# Antibody variants against a PemK-like protein

The target is a bacterial PemK-like protein, whose residues appear without a prefix: MEVRRGELVLCEFYFSDSKQRKLRPVIVFKDNLPFDDFVGVPVSSQLHRLHEDESLLEEADLGEGGLPKRSKIMVRKTFVISKQVVVKKYGSLTAVRFQQLHQDFCRYFDCC

The starting antibody Fv has heavy (H:) and light (L:) chains, each numbered sequentially: VH: QITLKESGPTLVKPTQTLTLTCTFSGFSLSTDIIGVSWIRQPPGKALEWLASINYEDKKSYNPSLKSRLTVTKDTSKNQVVLTMTNMDPVDTATYYCARITFKGLKYWGQGTLVTVSS VL: DIQMTQSPSSLSTSVGDRVTITCRASQDIIINLAWYQQKPGKAPKLLIYDISYLNSGVASRFSGSGSGTDFTFTISSLQPEDVATYFCQQSSNNPWTFGQGTKLEIK

The predicted pose of the binder on its target:
């Protein structure tokens, strides 16, 4: 499935020692990597506590589509992922919210 | 406030081409992730997906009908057009257009019954 | 094509009863299952998406469960307005396919 920067997508993962699959929402942080890869920032609906690298993701933060559950974005867990594990698109962040994501990432990882 | 409405002929002769127009309001096909689908339902039978089109003019067709179907859009008129060639009595059905959302086919037109007979 | 097989094809039961309808996909469809309600002469109405999430405005007596290829739709306490035909639908693979439907009636 093709992905674009700022899209919120659902990805399928299997644990190495389990028959169970895990479905995790991911924001596309960078598209157009080699080998059908992209850089994703994971999203979680577990909102008990926000750590320093986490920020809220709310319905208003999507310019297109929607968010099934109120969630948090976890920039520390940013990773490279295959387009082949994407099973569904939920929507796309507003330009403003995506800029904020970049700022949050750079705050945590000390960019420039 | 999202609405869709199908329009076109209700009676078509065998071998003729059917052209149906879906006119919609309350959304635009200028967005990246939404689209419009055409679905039909023969009387008393299951729903059958026909075609979809999105903002980027990406088109998808039911493989069993692909040679007979064309879907196009006119974003300025808020319209999606389905053309189906070589109509046959087995194509008699209610034809729907529906908006695709991340939840699925959430918003449907009222449908239009198209009868194919001599 | 992914075949969607519903059971039963029809069901007649009483107001207040628990209703269970099953749907089986011929292949794993992951999360891509929806349930629709259709009344005569009307377009389908989306009830449940992603197996178990209720669409906005849908009564809480409706629920969905399952995984992979086997899915269940439940009405916890049947109401008179629930008389309709119910369909499952997969959106995992092209073409999108629908179950043949389950006609629900009240005795």
């Amino acid at each position: 499935m093709e992905v674009r920067r700022g899209e919120l997508v659902l990805c399928e993962f299997y644990f190495s020692d389990s028959k169970q699959r895990k479905l995790r929402p991911v924001i596309v942080f960078k598209d157009n990597l080699p080998f059908d890869d992209f850089v994703g920032v994971p999203v979680s609906s577990q909102l008990h506590r926000l750590h320093e690298d986490e920020s809220l993701l709310e319905e208003a933060d999507l310019g297109e589509g929607g968010l099934p559950k109120r969630s948090k974005i976890m920039v520390r867990k940013t990773f490279v992922i295959s387009k082949q594990v994407v099973v569904k698109k939920y929507g796309s962040l507003t330009a403003v919210r995506f800029q904020q994501l970049h700022q949050d990432f750079c705050r945590y990882f000390d960019c420039c | 406030q999202i609405t869709l409405k199908e329009s076109g002929p209700t009676l078509v002769k065998p071998t003729q081409t059917l052209t149906l127009t879906c006119t919609f309001s309350g959304f635009s096909l200028s967005t990246d992730i939404i689209g419009v689908s055409w679905i039909r339902q023969p009387p008393g039978k299951a729903l059958e997906w026909l075609a979809s089109i999105n903002y980027e003019d990406k088109k998808s067709y039911n493989p069993s009908l692909k040679s007979r179907l064309t879907v196009t859009k006119d974003t300025s008129k808020n319209q999606v057009v389905l053309t189906m060639t070589n109509m046959d009595p087995v194509d008699t059905a209610t034809y729907y257009c529906a908006r695709i959302t991340f939840k699925g086919l959430k918003y449907w037109g009222q449908g239009t019954l198209v009868t194919v007979s001599s | 094509d992914i075949q969607m097989t519903q059971s039963p094809s029809s069901l007649s039961t009483s107001v207040g009863d628990r209703v269970t309808i099953t749907c089986r996909a011929s292949q794993d469809i992951i999360i891509n299952l929806a349930w629709y309600q259709q009344k005569p002469g009307k377009a389908p109405k989306l009830l449940i998406y992603d197996i178990s999430y209720l669409n906005s405005g849908v009564a809480s007596r409706f629920s969905g469960s399952g995984s992979g290829t086997d899915f269940t739709f439940t009405i916890s306490s049947l109401q008179p307005e629930d008389v309709a035909t119910y369909f499952c639908q997969q959106s995992s693979n092209n073409p999108w396919t629908f179950g043949q439907g389950t006609k629900l009636e009240i005795k």

Every structure and every effect on binding described here comes from computation, and none has been measured.

## 1. H:D32->A and L:Y49->D

What happens when H:D32->A removes a negative charge from CDR-H1 and L:Y49->D adds one to the light-chain framework? The candidate is a much poorer predicted binder than the start, which remains the incumbent. H:D32 has no steady target contact, and L:Y49 only grazes P68 and K88. The candidate cannot be placed reliably on the target, and those sparse contacts do not explain so large a loss.

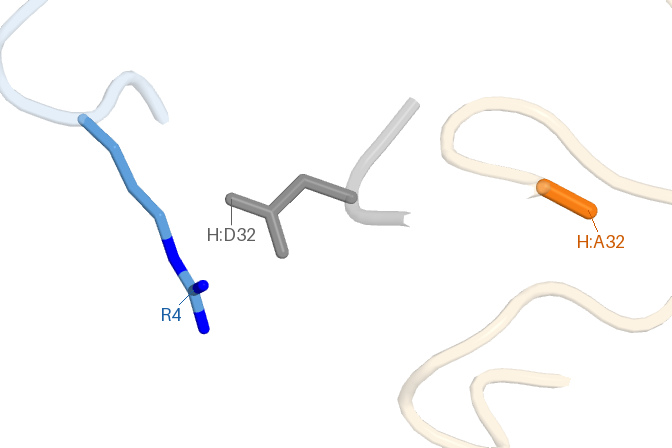
H:D32->A is laid onto the earlier pose near R4, with the old side chain gray, the new one orange and the target blue. In every panel, a dashed line is a polar contact in that particular model; the text counts only contacts that most of the models share.

## 2. H:Y55->E and L:I31->Y

How does the design respond to H:Y55->E in CDR-H2 together with L:I31->Y in CDR-L1? It becomes a poorer predicted binder, and neither edit is kept. H:Y55 only brushes R4, whereas L:I31 rests against L10 and L23, two leucines on the target's strands. A larger, more polar tyrosine may fit that greasy patch badly, but the new pose is uncertain and either edit could be responsible.

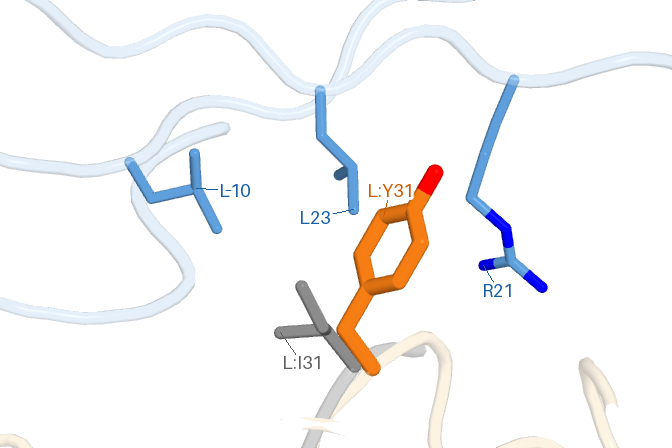
L:I31->Y is laid onto the earlier pose beside L10, R21 and L23.

## 3. L:D28->N and L:I31->L

What about two conservative edits in CDR-L1, L:D28->N and L:I31->L? Together they give a much poorer predicted binder, so the incumbent stays. L:D28 forms a salt bridge with R21, which a neutral asparagine cannot reproduce. Leucine keeps the hydrophobic character of L:I31 but presents a different shape to L10 and L23. No dependable pose emerges, and this pair cannot separate the cost of charge from that of shape.

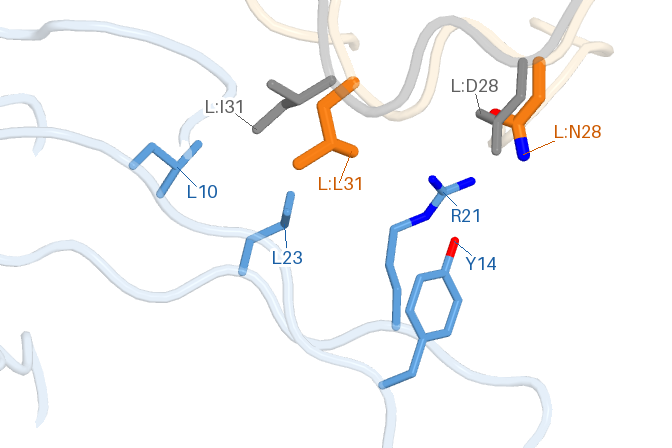
L:I31->L and L:D28->N are overlaid on the earlier pose with L10, Y14, R21 and L23.

## 4. L:Y53->K

What follows when L:Y53->K trades a ring in CDR-L2 for a positive charge? The result is a poorer predicted binder and is set aside. L:Y53 lies against K69 in a target loop, and an aromatic face is a good partner for lysine's long side chain. A second lysine would remove that face and could repel K69, although the candidate's placement is too uncertain to confirm this.

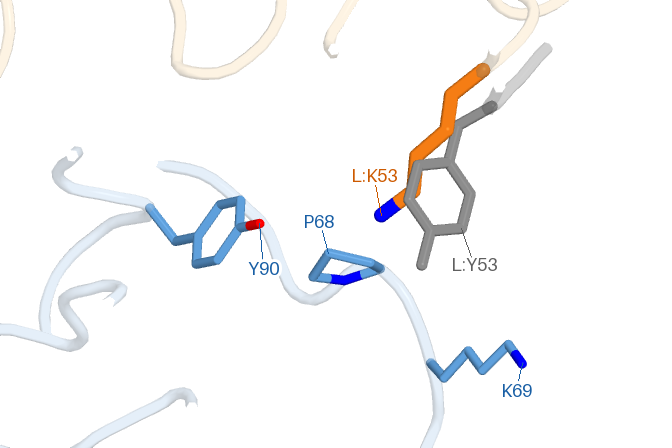
L:Y53->K is shown with P68, K69 and Y90.

## 5. H:D32->R

What does reversing a charge in CDR-H1 with H:D32->R do? It makes a better predicted binder, which becomes the incumbent. Where aspartate has no steady partner, arginine forms a salt bridge with E7. It also lies against R4, bringing two positive charges close together. The new ion pair and added packing apparently outweigh that repulsion, so an idle position at the edge of an interface can be put to work.

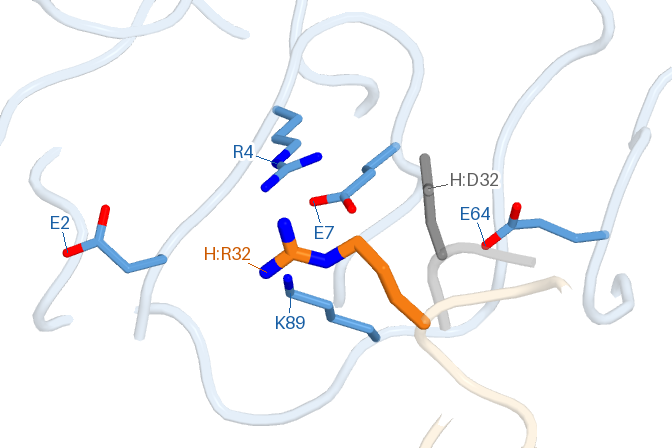
H:D32->R is shown among E2, R4, E7, E64 and K89.

## 6. L:I31->L

How does L:I31->L fare on its own? This candidate is a much poorer predicted binder, and isoleucine stays. The two residues are isomers, but isoleucine branches next to the backbone and leucine one carbon farther out. With no trustworthy new pose, we can only infer that the fit against L10 and L23 depends on that shape. This edit could also account for the loss in candidate 3, leaving the effect of L:D28->N unknown.

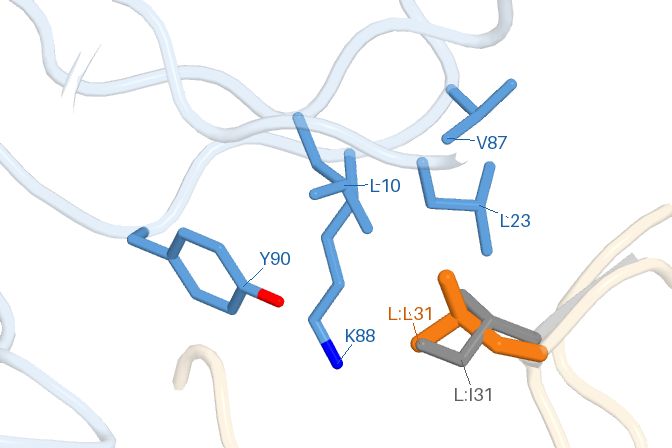
L:I31->L is shown with L10, L23, V87, K88 and Y90.

## 7. L:I31->F

And what of a larger hydrophobic side chain there, with L:I31->F? It too is a much poorer predicted binder and is dropped. The incumbent's packing on L10 and L23 gives way to a complex that cannot be modelled with confidence. Leucine and phenylalanine each lose alone, and tyrosine loses as part of a pair, which suggests that this patch needs isoleucine's particular contour as well as its greasiness.

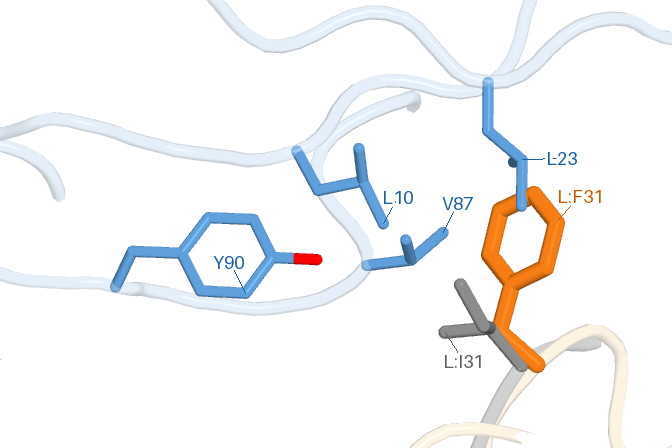
L:I31->F is laid onto the earlier pose near L10, L23, V87 and Y90.

## 8. H:I33->F and L:I30->P

What comes of replacing two other isoleucines, through H:I33->F in CDR-H1 and L:I30->P in CDR-L1? The pair yields a better predicted binder, and both edits are carried forward. In the previous incumbent H:I33 touches only G91, whereas phenylalanine spreads across E7, E64, K89, G91 and S92. Glycine has no side chain, so G91 plausibly leaves room for a flat ring. Nearby, H:R32 stops packing against R4 and gains packing and a salt bridge with E64, which H:T31 no longer touches.

On the light chain, L:I30 sits against R21, L23 and V87, while proline merely skims E12, R21 and L23. The contacts point toward the phenylalanine as the source of the gain, but the edits are not tested separately here.

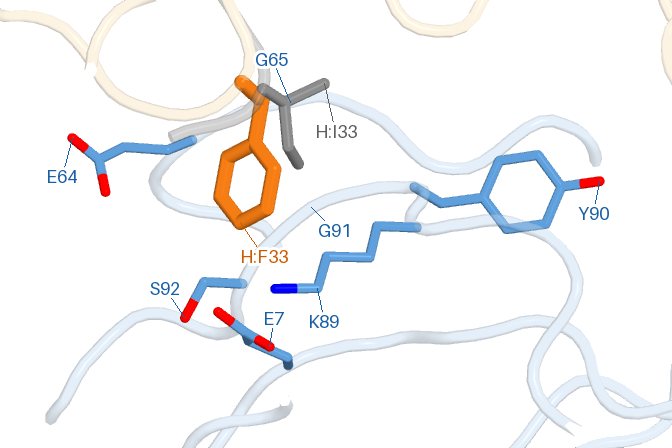
H:I33->F is shown with E7, E64, G65, K89, Y90, G91 and S92.

## 9. H:R32->K

Does it matter if H:R32->K swaps one positive side chain for another? The candidate is about as good a predicted binder as the incumbent, which keeps its arginine. Lysine still rests on E64 but lacks the salt bridges to E7 and E64, and it also avoids the close approach to R4. Those changes may offset each other, or a positive charge near the two glutamates may be enough.

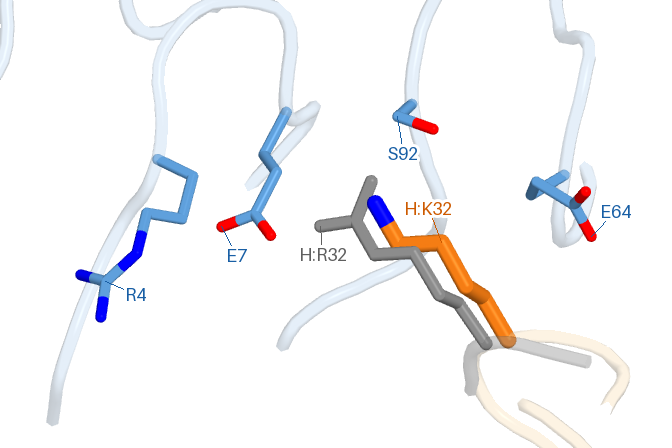
H:R32->K is shown with R4, E7, E64 and S92.

## 10. L:I29->L and L:Y53->W

How do L:I29->L in CDR-L1 and L:Y53->W in CDR-L2 fare, each staying within its chemical family? They produce a much poorer predicted binder, and both are discarded. Either residue at L:29 only grazes R21. L:Y53 lies against both P68 and K69, but the bulkier tryptophan retains only K69. Elsewhere L:N32 loses its hydrogen bond to K88, while L:D28 is no longer close to the like-charged E12. The light chain may be seated differently, though neither edit can be singled out.

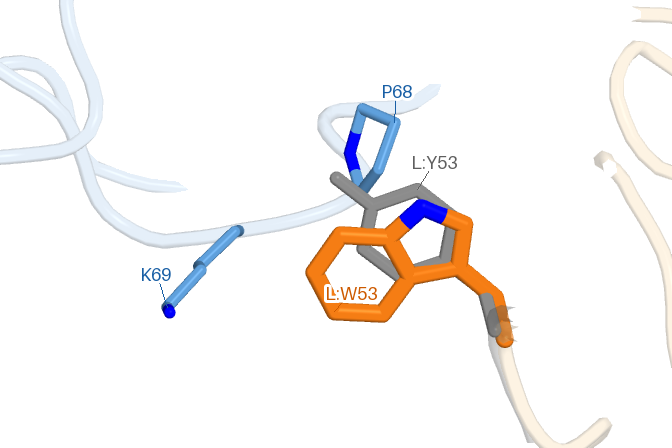
L:Y53->W is shown beside P68 and K69.

## 11. H:I100->E and L:P30->I

What if H:I100->E puts an acid in CDR-H3 while L:P30->I restores the starting residue in CDR-L1? This is a poorer predicted binder, so the incumbent stands. Neither residue at H:100 contacts the target steadily. L:I30 regains packing against R21 and L23, yet H:F102 loses G65, and K88 loses both its packing with L:I31 and its hydrogen bond with L:N32. Glutamate might disturb CDR-H3 indirectly, but the paired edits leave that open.

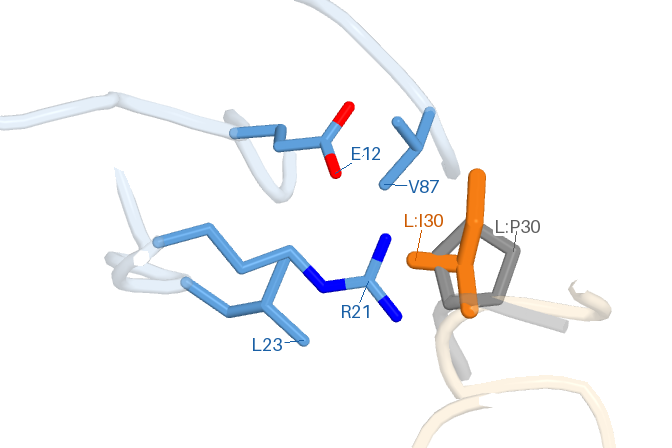
L:P30->I is shown with E12, R21, L23 and V87.

## 12. H:R32->Y and H:F102->Q

What is the effect of adding a ring to CDR-H1 with H:R32->Y and removing one from CDR-H3 with H:F102->Q? The candidate is a much poorer predicted binder and goes no further. H:F102 nestles against G65, G66, P68 and Y90 and makes a backbone hydrogen bond to K88. Polar, flexible glutamine probably fills that space poorly, and tyrosine cannot replace arginine's salt bridges to E7 and E64. The resulting pose is unreliable, and both edits may contribute.

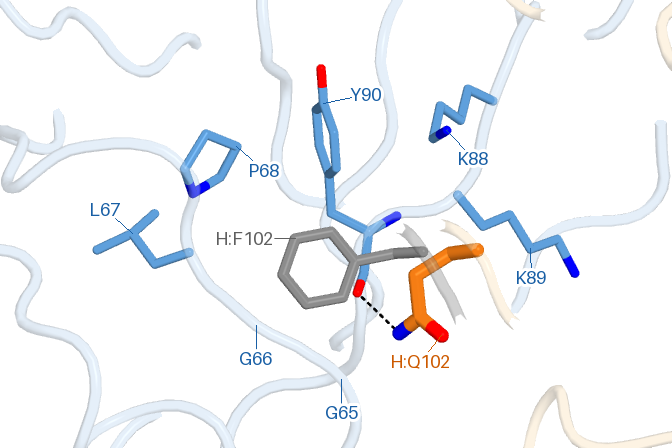
H:F102->Q is shown with G65, G66, L67, P68, K88, K89 and Y90.

## 13. H:R32->N

How does a short, neutral amide compare, in H:R32->N? It gives a poorer predicted binder, and arginine is retained. Asparagine touches E64 and hydrogen-bonds to it, but both salt bridges are gone. Since lysine also lacks those bridges and holds level, the likeliest reading is that positive charge or length matters more beside these glutamates than any one bond.

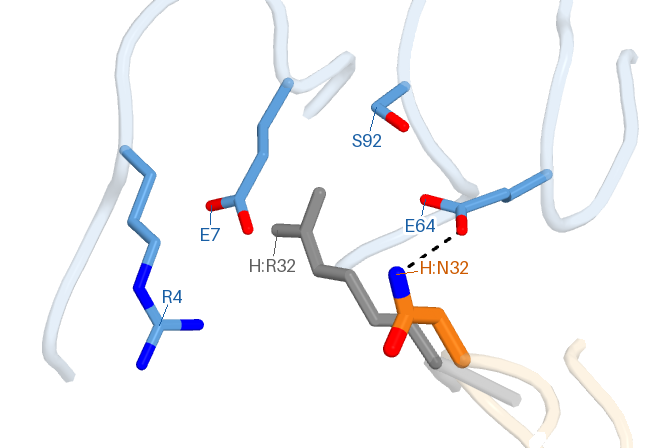
H:R32->N is shown with R4, E7, E64 and S92.

## 14. L:S92->R

What happens when L:S92->R places a long, charged side chain in CDR-L3? The candidate is a better predicted binder and takes over as the incumbent. Serine has no lasting contact, while arginine lies against V87. The hydrogen bond from L:N32 also shifts from K88 to the backbone of V87. No new salt bridge appears, so arginine may help through its reach and its hydrocarbon stem.

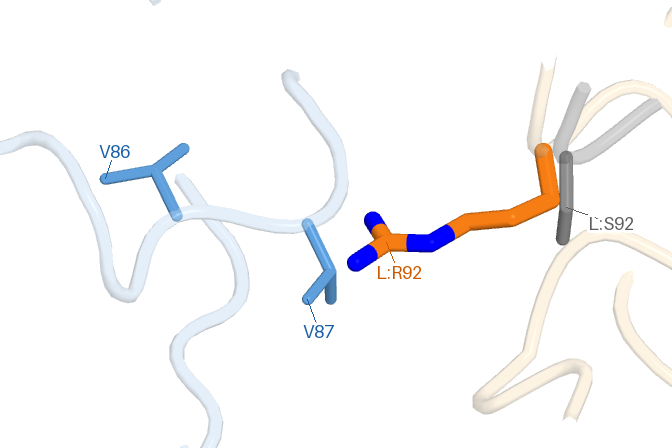
L:S92->R is shown beside V86 and V87.

## 15. L:P30->I

What does L:P30->I do as the only edit? It leaves a comparable predicted binder, so proline stays. Proline now rests on V87, and isoleucine adds R21 and L23 to that contact. L:R92 gains a hydrogen bond to the V87 backbone, but L:N32 loses its own, and L:I31 parts from K88. These exchanges seem to cancel. Although the backgrounds differ, the tie suggests that H:I33->F drives the gain in candidate 8 and H:I100->E the loss in candidate 11.

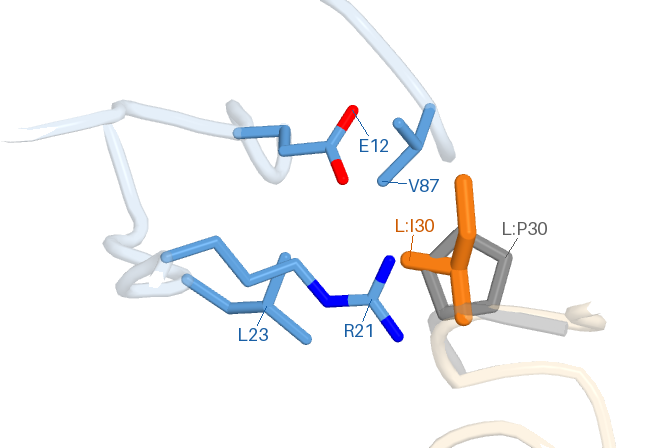
L:P30->I is shown near E12, R21, L23 and V87.

## 16. H:K106->D

What does the charge reversal H:K106->D in CDR-H3 bring? It brings a better predicted binder, and the edit is kept. Neither lysine nor aspartate has a steady target contact, so direct interactions do not explain the result. Elsewhere H:F33 gains contact with G65 and H:F102 with L67. Perhaps a change in loop shape or overall charge lets both rings settle closer to the target.

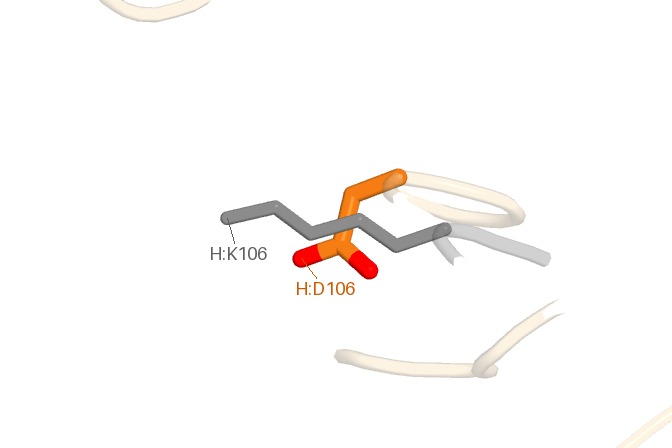
H:K106->D is shown with no target residue close enough to be drawn.

## What this target wants from a binder

Candidate 16 is the best design and a much better predicted binder than the start. It carries H:D32->R, H:I33->F, H:K106->D, L:I30->P and L:S92->R.

Its sequence is: VH: QITLKESGPTLVKPTQTLTLTCTFSGFSLSTRFIGVSWIRQPPGKALEWLASINYEDKKSYNPSLKSRLTVTKDTSKNQVVLTMTNMDPVDTATYYCARITFKGLDYWGQGTLVTVSS VL: DIQMTQSPSSLSTSVGDRVTITCRASQDIPINLAWYQQKPGKAPKLLIYDISYLNSGVASRFSGSGSGTDFTFTISSLQPEDVATYFCQQSRNNPWTFGQGTKLEIK

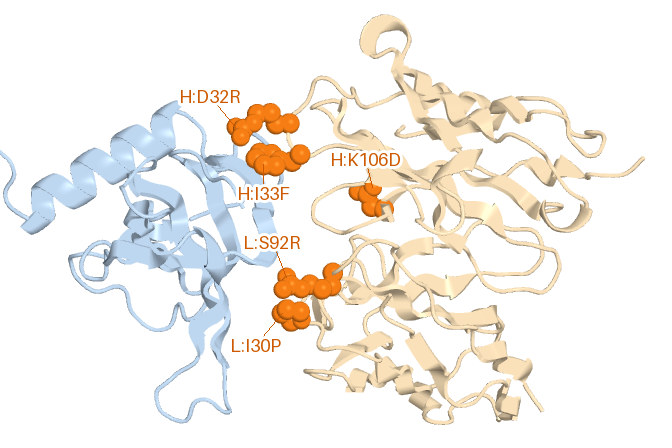
The final complex is shown with the target pale blue, the binder pale orange and the side chains that differ from the start as orange spheres.

On the heavy chain, the predictions favor two aromatic rings over glycine-containing surfaces: H:F33 across G91 and its neighbors, and H:F102 against Y90 and the loop from G65 to P68. Beside them, they favor a long, positive side chain at H:32, near E7 and E64.

On the light chain, they favor isoleucine at L:31 against L10, L23 and K88, and tyrosine at L:53 against P68 and K69. L:D28 pairs with R21, and L:D50 pairs with K88 and hydrogen-bonds to Y90, though neither acid is tested alone. Around this core, arginine at L:92 and aspartate at H:106 improve predicted binding, while L:30 accepts proline or isoleucine.

The predictions count against leucine or phenylalanine at L:31, lysine at L:53 and asparagine at H:32. With less certainty, because they come in paired edits, they also disfavor tryptophan at L:53, glutamine at H:102 and glutamate at H:100.